Engineer: A phenylalanine offers its ring at the binding site of our target, a carrier domain-containing protein from Streptomyces.

The target is: MSTRHLAGDGSSNLEEIVLGVVAEVVRTDSVTPGDSFYDLGGTSLQAVRICTRLGPRLGTDISPDTLFESGDLAEFIQAIAAAWA

The starting minibinder is: SEAFLRYAERNGTKVFLALVGLKAALGERERFKVYRRVAGAEDDEEAFEILERALKKAASPEVIRRMRRAAAKLPPKQRRKAERIIRKIERSL

Modelled complex:
Amino acid sequence: MSTRHLAGDGSSNLEEIVLGVVAEVVRTDSVTPGDSFYDLGGTSLQAVRICTRLGPRLGTDISPDTLFESGDLAEFIQAIAAAWA
Amino acid sequence: SEAFLRYAERNGTKVFLALVGLKAALGERERFKVYRRVAGAEDDEEAFEILERALKKAASPEVIRRMRRAAAKLPPKQRRKAERIIRKIERSL
């Protein structure tokens, strides 16, 4: 049995939180890790809102630059995870 | 960097400049205090007013120079828009 069900347990929780906040701010219910914030129609102001909402929930400040520099939300999630460590 | 610049094209030139200027003017702690106030805004208009007010308060010749440097990287249309905004802030010094 591959461990695909166990892979990313911490990342899955982090992923769920991040995707949920992005969906709330951009007002859509179909956000996936492969989505690009830019292609979702994201704005600079929404990026500030996303990162500011995420910080308290994750226990760390997240710069909007991190979101701008990410090619998709999977990269964004990865960058947050790396900073947490 | 090209992804970030594209956000200026999406009606984000004012916010783009505010983010650049606040990064130049404020330490991380003070900057995130501003971001938290922005997140508490009821709509985009209020959020922009909070950003603009914070930027004008923190502006200096050095901040203006940093914003101009960033604006120079923008496509021509957005660069013109950015230059108008920067001149407005500069006059308030």

Analyst: That ring is the target's Phe68. All structures and outcomes here come from computation, with nothing measured experimentally.

Engineer: Round one is R10Q+V38E. The binder's Arg10 hydrogen-bonds to the backbone of target Tyr38 and Gly42, while its Val38 rests on target Val48.

Analyst: Predicted affinity falls sharply, and no reliable pose emerges. Glutamine has less reach and glutamate puts charge against a hydrophobic residue, so either could be responsible.

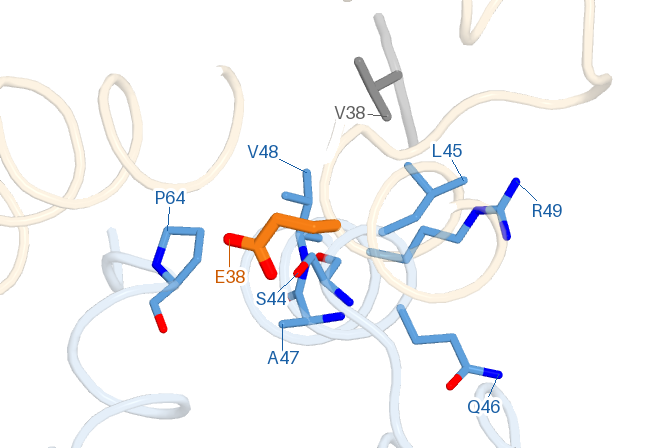
V38E near target Leu45, Val48 and Arg49, with the old side chain gray, the new one orange and target residues blue. Here and below, any dashes link polar atoms that lie close in one sampled model; some don't hold up in repeat predictions, and the text doesn't count them.

Engineer: What about Y7S+A47E? Tyr7, in the binder's first helix, touches target Phe37, Tyr38 and Phe68, among others, and Ala47 meets target Leu45.

Analyst: The design is far less likely to bind, by the model, which cannot place it with confidence. Losing the ring or adding charge beside leucine may spoil the hydrophobic packing.

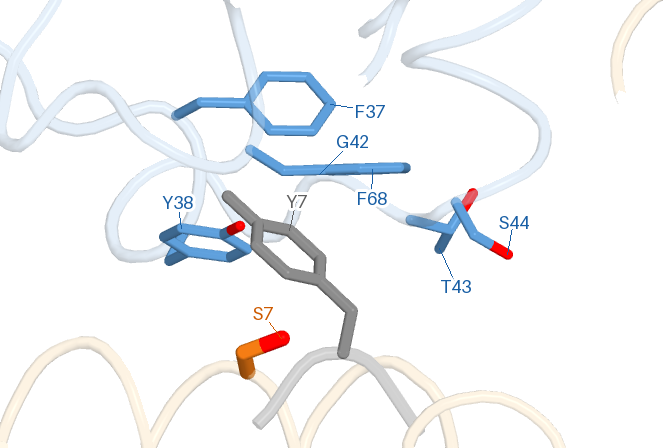
Y7S beside target Phe37, Tyr38 and Phe68.

Engineer: And F4V+D43Y+L51V? Phe4 lies against target Phe68; the other two only graze target Arg49 and Leu45.

Analyst: The modelled interface deteriorates. Val4 still reaches Phe68 and Tyr43 still grazes Arg49, but Val51 loses touch. The two smaller side chains may pack less well.

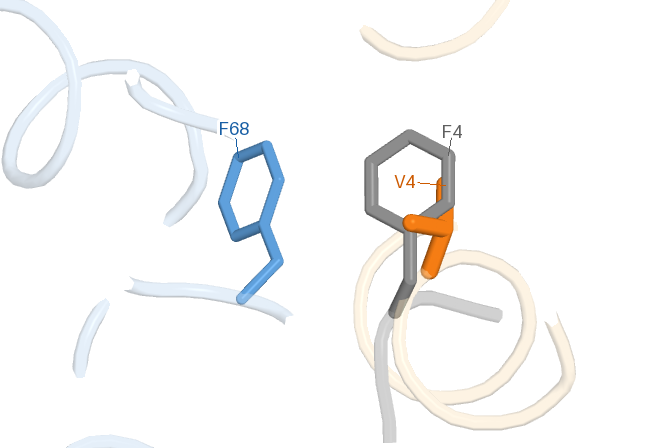
F4V beside target Phe68.

Engineer: Take R10Y+F32L+D44Q. Besides Arg10, this replaces Phe32, which covers target Asp61, Ile62 and Ser63, and Asp44, which pairs with target Arg49.

Analyst: Predicted affinity drops steeply, with no trustworthy pose. Three separate contacts change together, so the cause is unresolved.

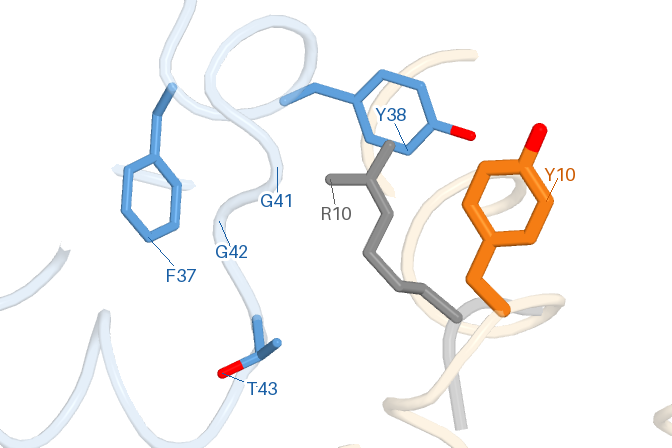
R10Y near target Tyr38 and Gly42.

Engineer: F32K+Y35H changes two rings in the binder's third helix: Phe32 again, and Tyr35, which lies on target Val48 and Pro64.

Analyst: By the model, binding becomes much less likely, and the placement is uncertain. The more polar replacements probably cover this surface poorly.

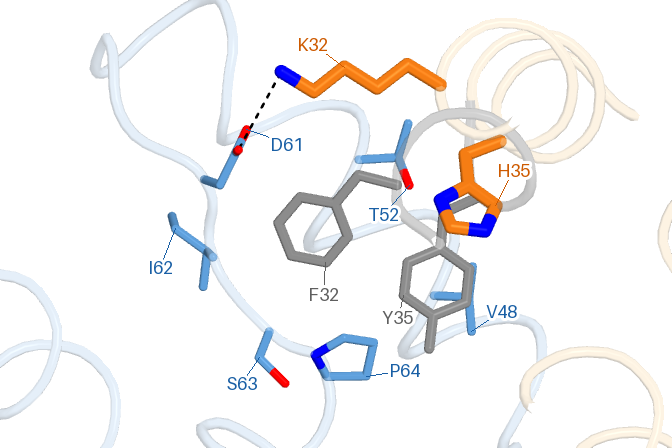
F32K+Y35H near target Val48, Asp61, Ile62 and Pro64.

Engineer: How about E9M+K23E+E28R? Glu9 brushes target Tyr38, Lys23 forms a salt bridge with target Asp65, and Glu28 has no stable partner.

Analyst: The modelled interface improves greatly, making this the best design so far. Met9 has no lasting contact, Arg28 just reaches target Asp61, and the backbones of binder Ala39 and Ala41 now hydrogen-bond to target Arg49. Those bonds may help, but Glu23 faces a like charge in Asp65, and the contacts leave such a large gain unexplained.

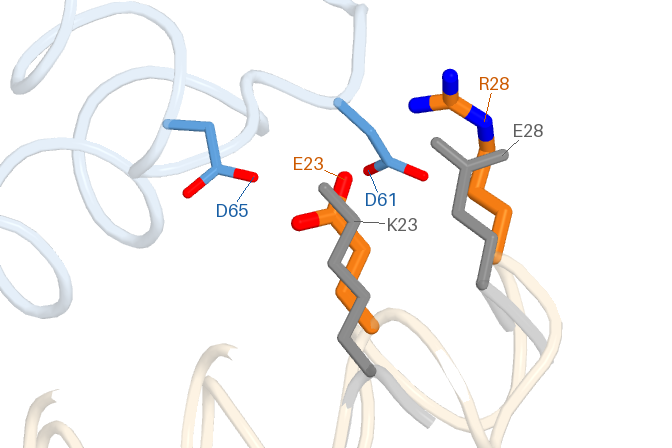
K23E+E28R near target Asp61 and Asp65.

Engineer: From there, what does R6Q+E23W+F32L do? Arg6 leans on target Tyr38, Glu23 neighbors target Asp65, and Phe32 spans target residues 61 to 63.

Analyst: Predicted affinity falls a long way. Gln6 keeps Tyr38 and Trp23 meets Asp65, but Leu32 holds only Asp61, and binder Phe4 leaves target Phe68. Leucine may be too small, though it never appears alone.

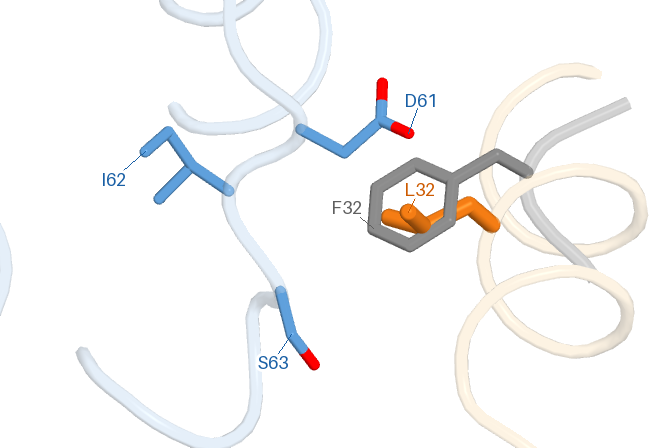
F32L beside target Asp61, Ile62 and Ser63.

Engineer: Consider A3Y+Y7V+D44M. Ala3 and Asp44 skim target Phe68 and Leu45, while Tyr7 contacts target Phe37, Tyr38 and Phe68.

Analyst: Predicted affinity holds about level, so these are not kept. Val7 retains only Phe68, but Tyr3 takes over all three rings and the hydrogen bond to Tyr38's backbone, apparently compensating from one helical turn away. Met44 settles against target Thr43 and Leu45.

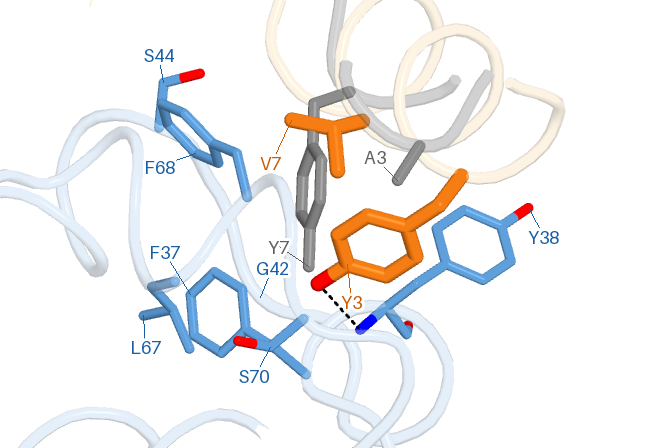
A3Y+Y7V beside target Phe37, Tyr38 and Phe68.

Engineer: What of T13D+K56R? Neither Thr13, in a binder loop, nor Lys56, in the fourth helix, has a steady target contact.

Analyst: This is more likely to bind, by the model, and becomes the best design so far. Asp13 hydrogen-bonds to both the side chain and backbone of target Ser44, and binder Tyr7 gains a bond to target Gly42. Arg56 stays unengaged, so the aspartate, a good hydrogen-bond acceptor, is the likelier cause.

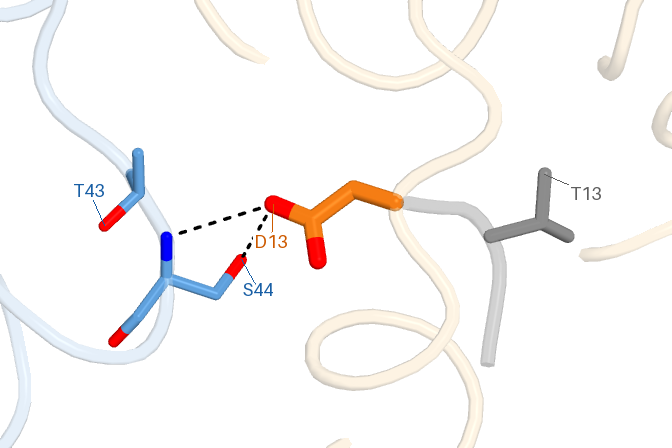
T13D beside target Thr43 and Ser44.

Engineer: K14M+G40R+K88E alters three binder residues that make no regular contact with the target.

Analyst: The modelled interface deteriorates badly. The replacements make none either, yet binder Phe4 loses target Phe37 and Phe68. The effect looks indirect, perhaps through the binder's fold or charge.

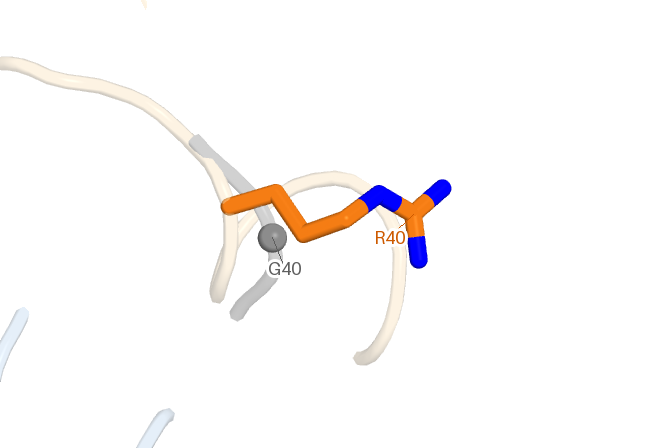
G40R, with no target residue close enough to draw.

Engineer: And M9G+G27P+G40R? None of those binder positions holds the target either.

Analyst: Predicted affinity rises, and this is now the best design so far. The new residues remain unengaged, but binder Ser1 hydrogen-bonds to target Glu69 and Ala3 meets target Glu69 and Ser70, while Phe4's packing shifts and Asp13 loses its bond to Ser44's backbone. The first helix may sit differently. Evidently G40R is tolerable, at least in this company.

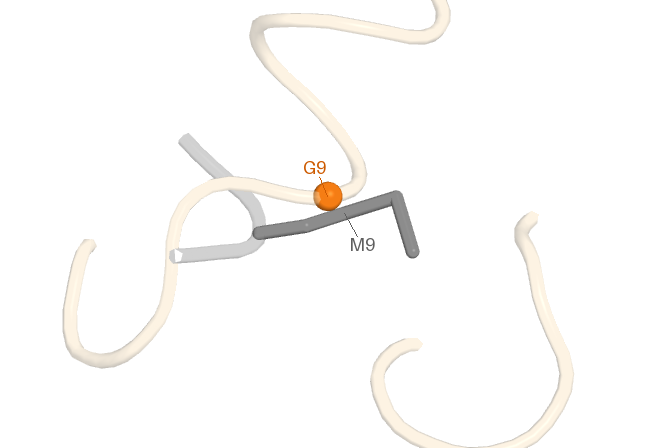
M9G, with no target residue close enough to draw.

Engineer: In R10H+F16Q, the outgoing Arg10 touches target Tyr38 and bonds to Gly42's backbone, and Phe16, in the second helix, lies on target Phe68.

Analyst: The model makes this less likely to bind. His10 loses contact, Gln16 still meets Phe68, and binder Phe4 loses its backbone bond to that residue. Shorter reach or the missing ring could explain it.

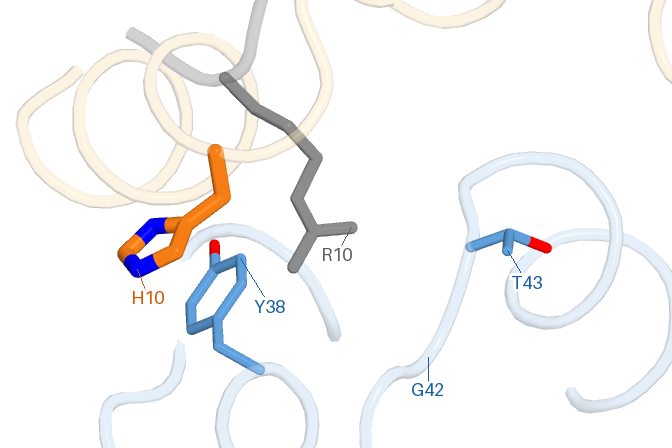
R10H near target Tyr38, Gly42 and Thr43.

Engineer: What happens with F4Y+E23R+E42S? Phe4 contacts target Phe68 and Glu69, Glu23 sits by target Asp65, and Glu42 grazes target Arg49.

Analyst: The modelled interface is essentially unchanged, and nothing carries forward. Tyr4 touches both residues, Ser42 still grazes Arg49, and Arg23 forms salt bridges with Asp65 and Glu69. Binder Ser1 loses its bond to Glu69, possibly offsetting them.

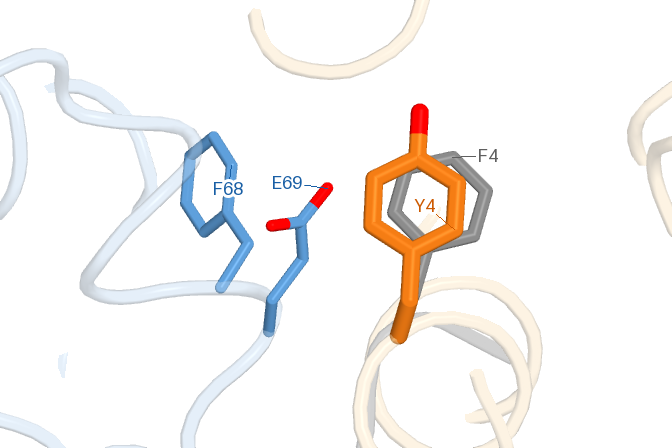
F4Y beside target Phe68 and Glu69.

Engineer: And R10K+E23Q+D44S, at the binder positions facing target Tyr38 and Gly42, Asp65, and Leu45, respectively?

Analyst: Predicted affinity barely moves, so the best design so far stands. Lys10 keeps Tyr38 without the Gly42 bond, Gln23 hydrogen-bonds to Asp65, and the serine barely reaches Leu45. A long, positive side chain may suffice at position 10.

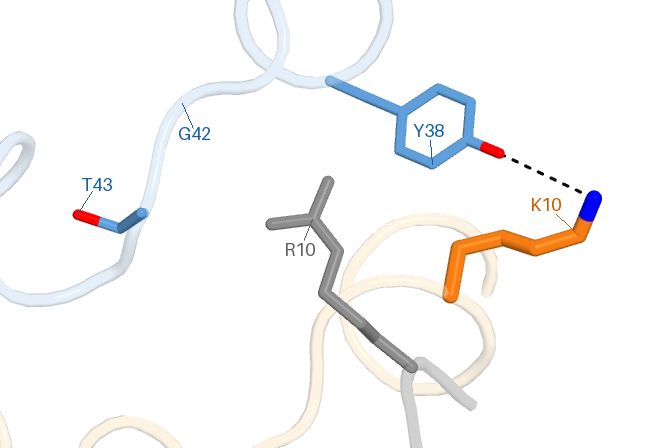
R10K near target Tyr38, Gly42 and Thr43.

Engineer: With D13E+L19V, we replace Asp13, bonded to target Ser44, and Leu19, which touches target Val48 and Phe68.

Analyst: There is a large fall in predicted affinity, and the pose shifts. Glu13 loses Ser44, while Val19 trades Val48 for target Pro64. Both substitutions preserve chemistry, suggesting that length matters at one or both positions.

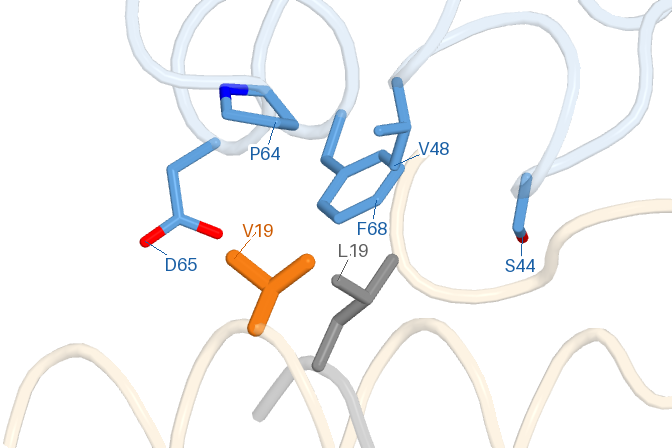
L19V among target Val48, Pro64 and Phe68.

Engineer: How does R10N+F16N+E23D fare? The old residues face target Tyr38 and Gly42, Phe68, and Asp65, respectively.

Analyst: The modelled interface deteriorates. Asn10 keeps only Tyr38, Asn16 leaves Phe68 to bond with target Ser44, and Asp23 preserves the like-charge pairing. Binder Phe4 again loses its backbone bond, so the ring at 16 may help seat it.

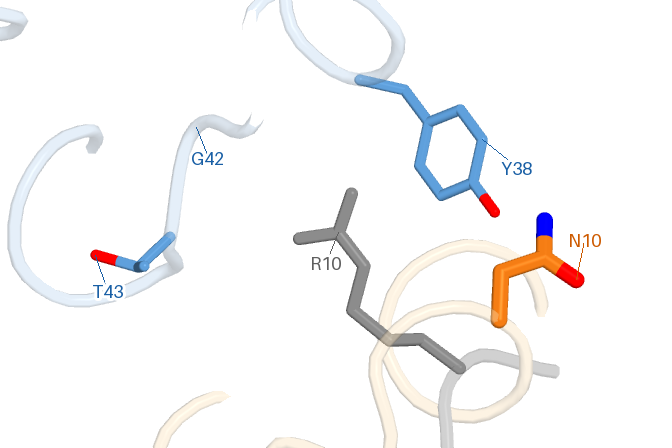
R10N near target Tyr38, Gly42 and Thr43.

Engineer: Which design comes out on top?

Analyst: The one from round eleven, carrying E9G+T13D+K23E+G27P+E28R+G40R+K56R. Its predicted interface is confident and far better than the starting one.

Its sequence is: SEAFLRYAGRNGDKVFLALVGLEAALPRRERFKVYRRVARAEDDEEAFEILERALRKAASPEVIRRMRRAAAKLPPKQRRKAERIIRKIERSL

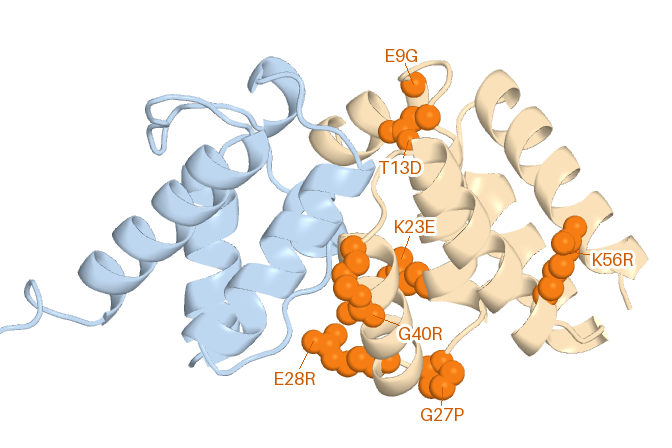
The final complex, target pale blue and binder pale orange, with side chains that differ from the start as orange spheres.

Engineer: So what does this target want?

Analyst: Substitutions came in groups, so each preference is an inference. The predictions favor aromatic cover for target Phe37, Tyr38 and Phe68, supplied by a tyrosine at binder position 7, or alternatively 3, with rings at 4 and 16. They favor arginine or lysine at 10, aspartate at 13 facing target Ser44, and leucine at 19. Binder Phe32 covers target residues 61 to 63, while Tyr35, Val38 and Ala47 serve target Pro64, Val48 and Leu45. The binder's backbone at 39 and 41 engages target Arg49.

The predictions disfavor shrinking those rings without a replacement, lengthening Asp13, or placing charge against the hydrophobic patch. A salt bridge to target Asp65 appears optional, and even positions away from the interface can change the modelled outcome.